A leucine in a loop of the target, an FeS cluster biogenesis domain-containing protein from Lactobacillaceae, lay against both the framework and the binding loops of a 121-residue nanobody. All structures here were computed rather than measured, and every verdict on binding is a prediction drawn from a modelled interface.

Target sequence: MELEIDAAVQAKLLSKLGPDKRVLLSYNDGVGPYSHHGLIALQVDFQIVIIAADMPMTDYEASLTTNLGTWYVKGYSTSLLDERMRLTLNTTYGTIQLSGNEMIDDNVEIVDASHNV

Starting binder: QVQLVESGGGVVQPGRSLRLSCAASGFTSSILAMGWYRQAPGKQRELVARIVIITGATNYADSVKGRFTISRDNSKNTMYLQMNSLKPEDTAVYYCAAKSLSGRGRQILHWGQGTQVTVSS

Here is the predicted structure of the unmutated complex.
């Protein structure tokens, strides 16, 4: 599975990345340490989650090949993903969009969890 | 057409149980999550339980944790809410809801018509 990250999205990530970080494309379904566990909304979106390299990777057993290195996904969420995908910026709303054969998610948030101890 | 049809509401005494059902039909796109909302007179509609379809993961409002259980019958496209140890404050109209994915990546919220639950002596 491959993910191309557009330059505009890379710019939003630049200050958060580094050799001591890992990046997850995380289905925010209330499962695991990086999903919201409280009941807020029926919505279930993907998030770009940045963690420290020593933080747990439970459930993130699948990987994506990206132009920013290897990113990780929950194995069961791969059924929602395509073999070739892109992250692009919606310039009207400043929101990040995930697309493959069609749009997958039109509101992907960046979450820096590398400082949440 | 997309339809969500609730059933199983009624009048019960405190401490008793009810089971709500929601039959889903007419969906041509993926259902991502289903849930139950409730609205008491003069209150805002609140989400009380959610099930994420692909994983079966469930989440609950604090006010119903340990008393309510959401479940889904994969073979019948039907969602349930088992409501145990009912209290007068659970009195509300209960709405089945579903979140589906459009071809534009937007999640669209669908509502049922509601079913009344009344908990009183």
């Amino acid at each position: 599975m491959e993910l191309e990250i557009d330059a505009a999205v890379q710019a939003k990530l630049l200050s958060k990345l580094g050799p001591d970080k890992r990046v997850l494309l995380s289905y925010n379904d209330g499962v695991g340490p990086y999903s919201h566990h409280g009941l807020i909304a029926l919505q279930v979106d993907f998030q770009i989650v940045i963690i420290a390299a020593d933080m747990p990777m439970t459930d993130y057993e699948a990987s994506l090949t990206t132009n920013l290195g290897t990113w990780y996904v929950k194995g069961y969420s791969t059924s929602l993903l395509d073999e070739r995908m892109r992250l692009t910026l919606n310039t009207t709303y400043g929101t990040i969009q995930l697309s493959g054969n069609e749009m997958i998610d039109d509101n992907v948030e960046i979450v820096d969890a590398s400082h949440n101890v | 057409q997309v339809q969500l049809v609730e059933s199983g509401g009624g009048v019960v005494q405190p401490g008793r149980s009810l089971r709500l059902s929601c039959a889903a039909s007419g969906f041509t796109s993926s259902i991502l999550a289903m849930g139950w909302y409730r609205q008491a007179p003069g209150k805002q509609r609140e989400l009380v339980a959610r099930i994420v379809i692909i994983t079966g993961a469930t989440n609950y409002a604090d006010s119903v944790k340990g008393r309510f259980t959401i479940s889904r019958d994969n073979s019948k496209n039907t969602m349930y809410l088992q409501m145990n140890s009912l209290k007068p404050e659970d009195t509300a109209v209960y709405y089945c809801a579903a979140k589906s994915l459009s071809g534009r990546g937007r999640q669209i919220l669908h509502w049922g018509q509601g079913t009344q639950v009344t908990v009183s002596s």

Numbering runs sequentially along each chain, without an antibody scheme. That leucine, target Leu42, met binder Ala33 in CDR1, Leu47 in the framework, Arg50 in CDR2 and Lys99 in CDR3. CDR2 also rested on target Asp29 and the helical residues Tyr76 and Leu80, while binder Arg106 formed a salt bridge with target Asp106. Each candidate was built on and compared with the best design so far, called the reference.

After Leu101Arg in CDR3, the binder was predicted to bind tighter, and the swap was kept. The leucine had only grazed target Ile104, and the arginine found no steady partner in this model, but binder Gly105 gained a backbone hydrogen bond with target Met103. The benefit may have been indirect, through loop shape or a positive charge near the target's acidic Glu102, Asp105 and Asp106.

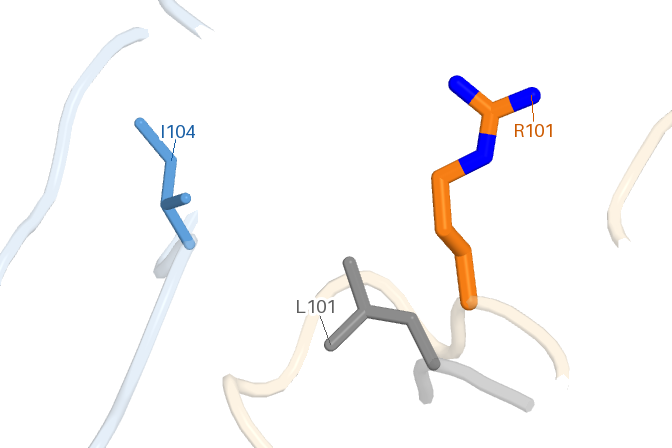
Leu101Arg beside target Ile104, with the old side chain in gray, the new one in orange and the target in blue. These views use one predicted model apiece and draw its polar contacts as dashes; the text follows the consensus of the predictions, so the two can differ.

Predicted binding after Ala33Val + Thr55Ser + Gln107Asn was far better than that of the reference, and all three swaps were carried forward. In CDR1, the larger Val33 reached target Val44 as well as Leu42. In CDR2, Ser55 stayed against target Tyr76 and added a hydrogen bond to Asp29. In CDR3, the shorter Asn107 gave up packing against target Gln43 but still bonded to the Val44 backbone.

Elsewhere, binder Leu32 settled against target Val44, and binder Tyr37 and Lys99 gained hydrogen bonds to the target's Leu42 backbone, while binder Arg50 released the backbone of target Ala41. A closer fit around this hydrophobic loop seemed the likely cause, though no swap could be credited alone.

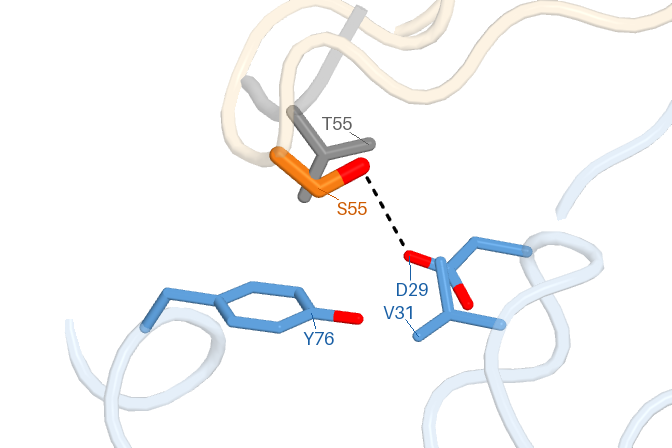
Thr55Ser with target Asp29, Val31 and Tyr76.

For Leu32Phe + Arg50Lys + Arg101Gly, the computed verdict was strongly unfavorable. Phe32 only brushed target Val44, where leucine had packed. Lys50 kept the hydrogen bond to the target's Gln43 backbone but lost the one to Asp29, perhaps because an amine cannot span what a guanidinium can. Gly101 gave up the packing and backbone hydrogen bond that Arg101 made with target Leu80 in the reference. Any of these losses could have contributed.

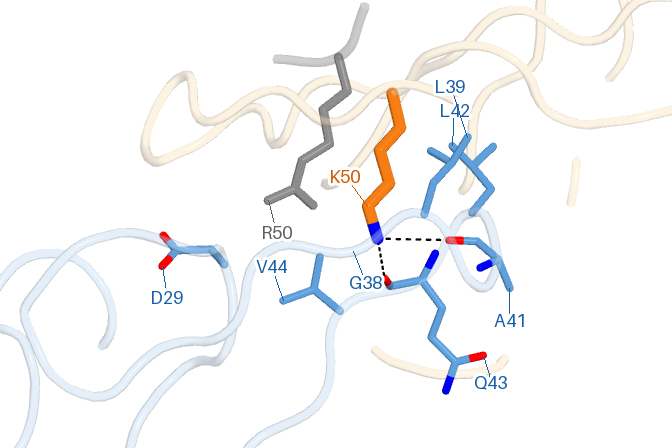
Arg50Lys among target Asp29, Leu39, Leu42 and Gln43.

The Ser55Asn + Arg104Gly + Asn107Gln candidate showed a loss in predicted binding. Local contacts explained little: Asn55 kept the bond to target Asp29 and added one to Tyr76, Gln107 still bonded to the target's Val44 backbone, and position 104 remained peripheral. However, binder Gly103 and Gly105 lost their backbone bonds to target Met103, suggesting that CDR3 had shifted.

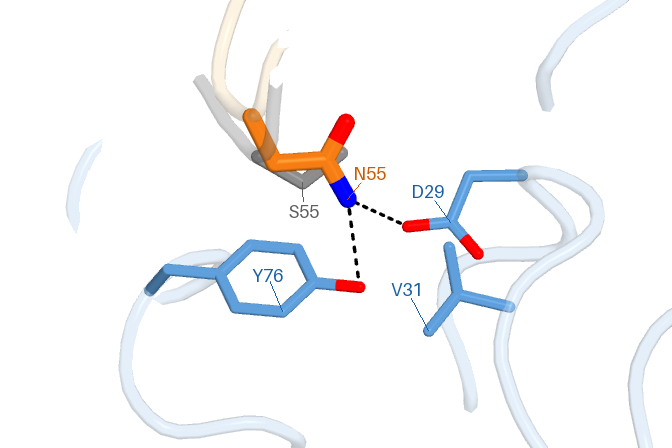
Ser55Asn with target Asp29, Val31 and Tyr76.

After Gly103Asp in CDR3, the binder was expected to bind much more loosely. Glycine had bonded backbone to backbone with target Met103, whereas aspartate merely skimmed target Glu102. Binder Leu32 and Val33 also left target Val44, and binder Tyr37 lost its bond to target Leu42. A side chain may have disturbed a turn that needed glycine, with repulsion from the acidic target loop possibly adding to the cost.

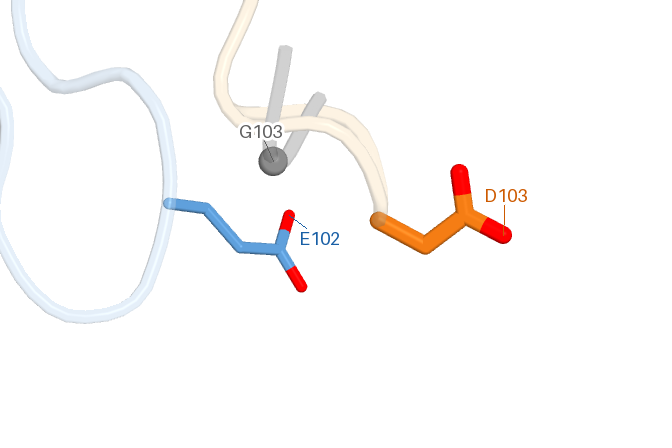
Gly103Asp near target Glu102, with the old binder laid onto the new pose.

Modelled binding after Ile54Trp + Gly103Lys + Gly105Arg was far worse than that of the reference. In CDR2, Trp54 kept target Leu80 but traded Tyr27 and Tyr76 for Ser79. Neither Lys103 nor Arg105 held a lasting contact, and the glycines' backbone bonds to target Met103 and Asp106 vanished. Opposite charges at binder position 103 had both lost the same bond, which pointed to backbone geometry, although the other swaps clouded the comparison.

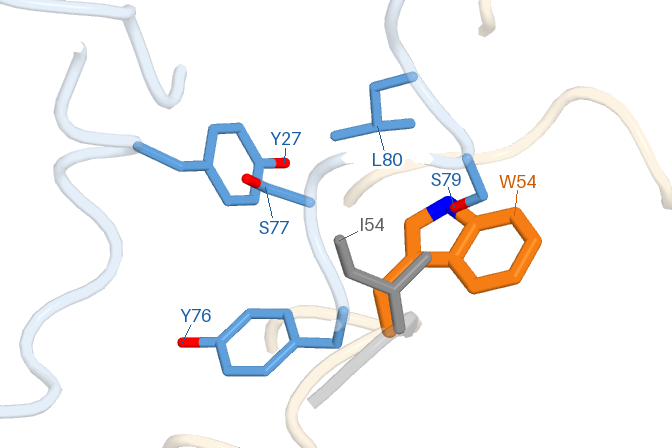
Ile54Trp with target Tyr27, Tyr76, Ser79 and Leu80.

Looking at Arg104Ile, the predicted verdict was neutral, and the reference stood. Both residues made only glancing contact with target Met103 and Asp106. Although it lay between the bonded glycines of CDR3, this side chain apparently contributed little, whether charged or hydrophobic.

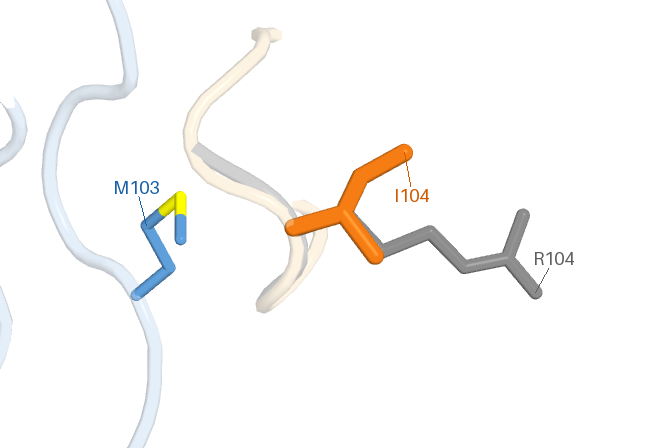
Arg104Ile beside target Met103.

For Asn59Arg in CDR2, the computed result was parity with the reference, and the swap was not kept. Asparagine had scarcely reached target Leu39, while arginine lay against target His37 and hydrogen-bonded to the backbones of Gly30 and His37. Binder Arg50 meanwhile lost its bond to the target's Gln43 backbone, so gain and loss may have cancelled.

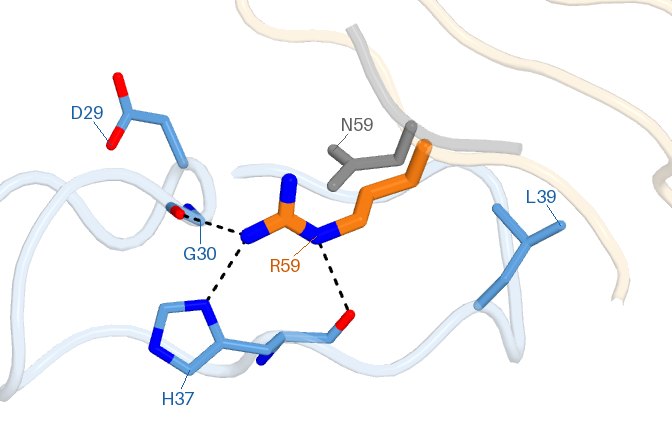
Asn59Arg with target Asp29, Gly30, His37 and Leu39.

After Val52Thr + Arg101Ile + Arg106Tyr, the binder was predicted to hold the target far more loosely. The more polar Thr52 stayed on target Asp29 but lost the hydrophobic Val44. Ile101 gave up the contacts with target Leu80, and Tyr106 replaced the salt bridge to target Asp106 with simple packing. Removing two positive charges near an acidic stretch plausibly hurt, but the effects could not be separated.

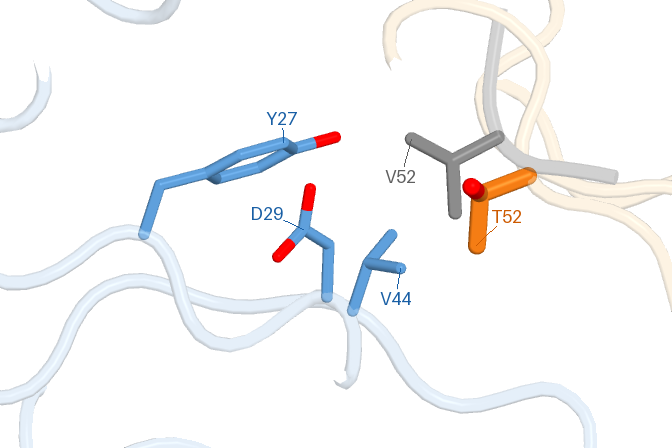
Val52Thr with target Tyr27, Asp29 and Val44.

Predicted binding after Arg101Tyr was worse than that of the reference. Tyrosine hydrogen-bonded to target Glu102 instead of engaging Leu80 on the helix. Binder Leu32 also lost its packing against target Val44, as did binder Arg50 against target Leu42. The new bond evidently did not make up for the lost contacts and charge.

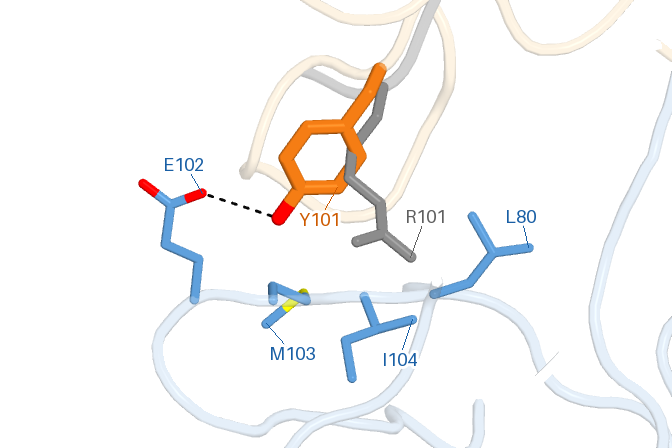
Arg101Tyr among target Leu80, Glu102, Met103 and Ile104.

For Lys99Arg + Arg101Leu + Arg106Gly, all in CDR3, the modelled verdict was strongly unfavorable. Arg99 kept the bond to the target's Leu42 backbone, but Leu101 had no stable partner and Gly106 could not form the salt bridge to target Asp106. Binder Gly103 and Gly105 lost their bonds to target Met103, and binder Asn107 its bond to target Val44, as though much of the loop had loosened.

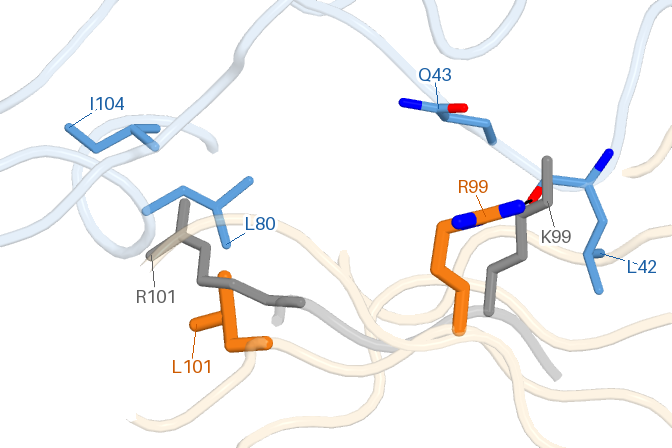
Lys99Arg + Arg101Leu with target Leu42, Gln43, Leu80 and Ile104.

The candidate carrying Lys99Arg alone came out level with the reference in predicted binding, and lysine was retained. Arginine preserved the packing and backbone hydrogen bond at target Leu42 while dropping the bond to Gln43, which therefore looked dispensable. This suggested that the previous candidate had suffered mainly from its swaps at 101 and 106.

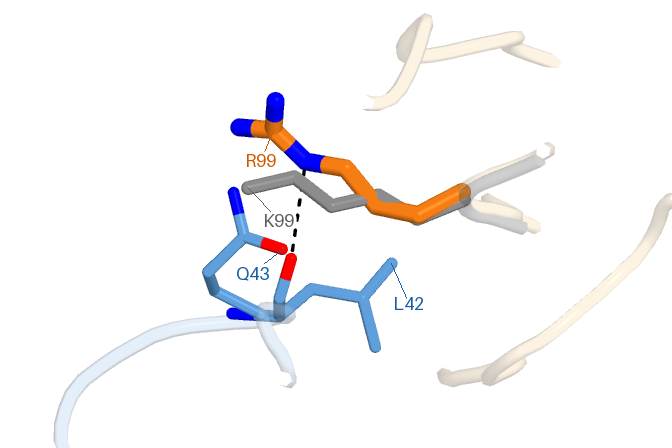
Lys99Arg beside target Leu42 and Gln43.

After Arg50Lys + Arg101Tyr + Arg104Lys, the binder was expected to bind more loosely. Lys50 still lay against target Leu39 and Leu42 but again missed the Asp29 backbone. Tyr101 left target Leu80 for hydrogen bonds with Glu102 and the Met103 backbone, and Lys104 stayed at the margin. Since Arg101Tyr alone had also given a loss, the cost of lysine at 50 remained uncertain.

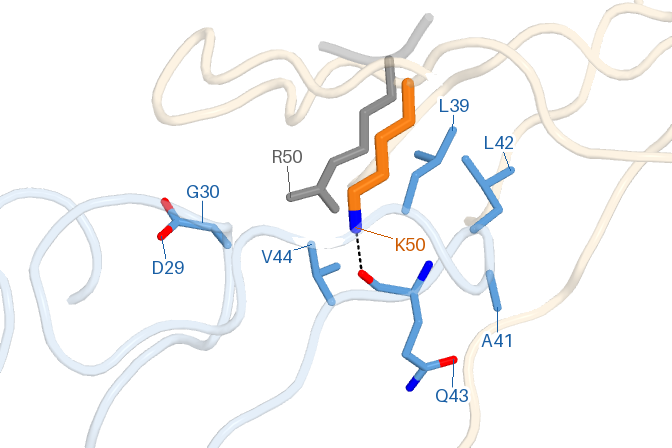
Arg50Lys with target Asp29, Leu39, Leu42 and Gln43.

Computed binding after Ala57Arg + Ala97Val + Ala98Phe was far worse than that of the reference. All three alanines had been at the fringe of the interface. Arg57 in CDR2 now lay along target Gly30 and Val31, bonding to the Gly30 backbone. At the base of CDR3, Val97 met target Leu42, while Phe98 had no consistent contact. Despite the additions, binder Tyr37 and Asn107 lost their bonds to the target backbone at Leu42 and Val44, perhaps because bulk beneath CDR3 distorted the surface that received this loop.

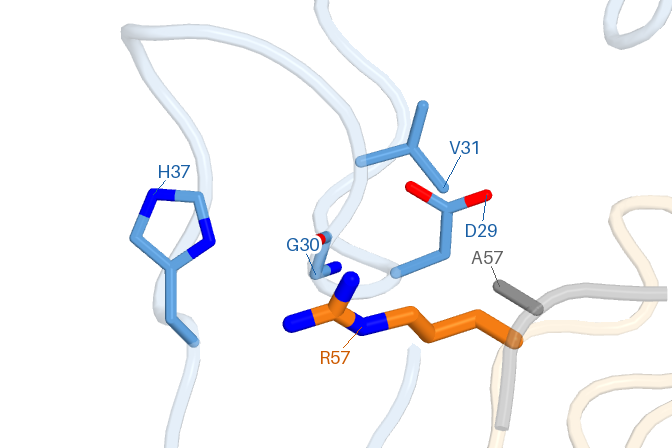
Ala57Arg with target Asp29, Gly30, Val31 and His37.

Looking at Gly35Arg + Ala57Ser + Lys99Pro, the predicted verdict was strongly unfavorable. The complex could not be modelled reliably, so the new contacts were unknown. In the reference, binder Gly35 had sat close to target Leu42, where an arginine might not fit, and proline could not supply the side-chain hydrogen bonds that Lys99 had made with target Leu42 and Gln43. Both explanations remained conjecture.

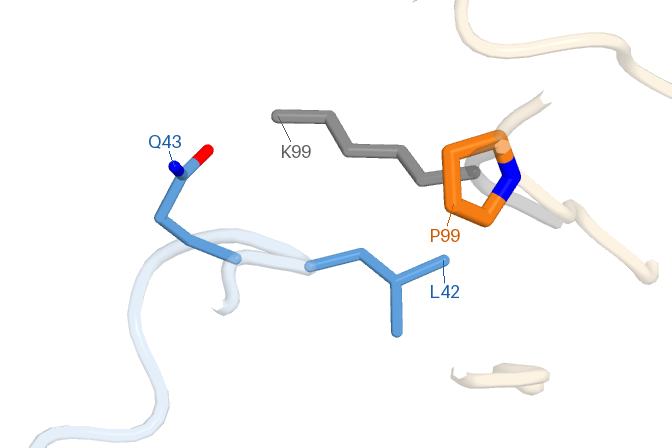
Lys99Pro near target Leu42 and Gln43, with the variant laid onto the earlier design's pose.

For Leu32Arg in CDR1, the result was a large loss in predicted binding. Leucine had covered target Val44, whereas arginine lay against Leu80 instead. Binder Arg101 lost its own packing there, and binder Tyr37 and Arg50 lost their bonds to the target backbone at Leu42 and Asp29, respectively. A long, charged side chain apparently suited this hydrophobic spot poorly and unsettled the wider interface.

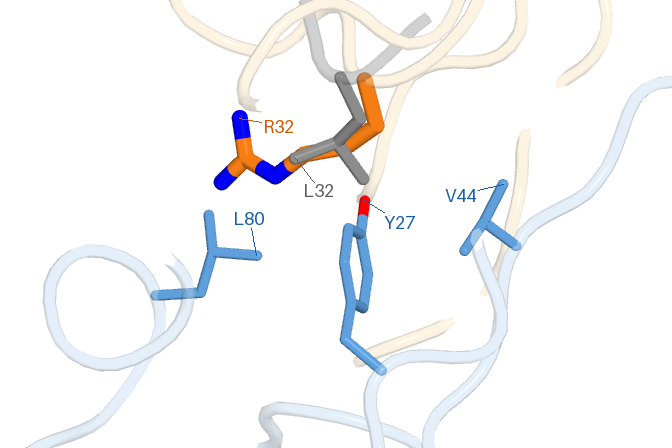
Leu32Arg with target Tyr27, Val44 and Leu80.

The best design overall carried Ala33Val + Thr55Ser + Leu101Arg + Gln107Asn. It was predicted to bind far better than the starting binder, and its interface was modelled with confidence.

Final binder: QVQLVESGGGVVQPGRSLRLSCAASGFTSSILVMGWYRQAPGKQRELVARIVIISGATNYADSVKGRFTISRDNSKNTMYLQMNSLKPEDTAVYYCAAKSRSGRGRNILHWGQGTQVTVSS

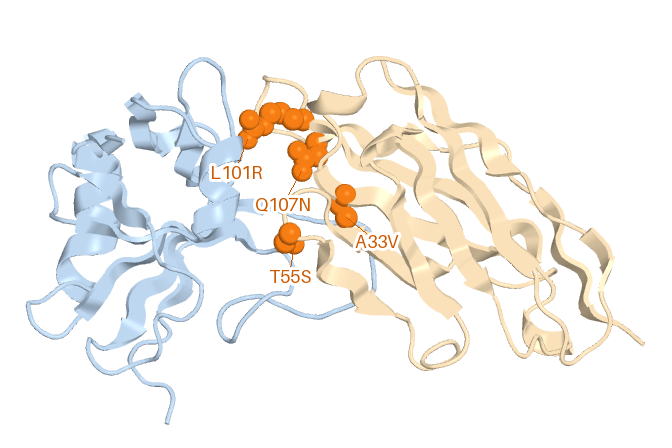
The whole final complex, with the target in pale blue, the binder in pale orange and the side chains that differ from the start as orange spheres.

The predictions favored a binder that enclosed target Leu42 and Val44 with modest aliphatic side chains, supplied by Leu32, Val33, Leu47 and Val52. They also favored hydrogen bonds to that loop's backbone, from binder Tyr37, Arg50, Asn107 and either lysine or arginine at 99. In CDR2, hydrophobic Ile54 covered target Tyr27, Tyr76 and Leu80, while the small hydroxyl of Ser55 served target Asp29. In CDR3, arginine was the preferred residue among those tried at 101, glycines at 103 and 105 paired with the target backbone, and Arg106 met the charge of target Asp106.

The swaps tried alone at binder positions 59 and 104 made no clear difference to predicted binding. The best-supported ones to avoid were arginine at 32, aspartate at 103 and tyrosine at 101. Added bulk at 35, 54, 97, 98 or 105, proline at 99 and removal of Arg106 were disfavored only in combinations. Across the models, new contacts at the rim did not pay when they came at the expense of the hold on target Leu42, Val44 or Met103.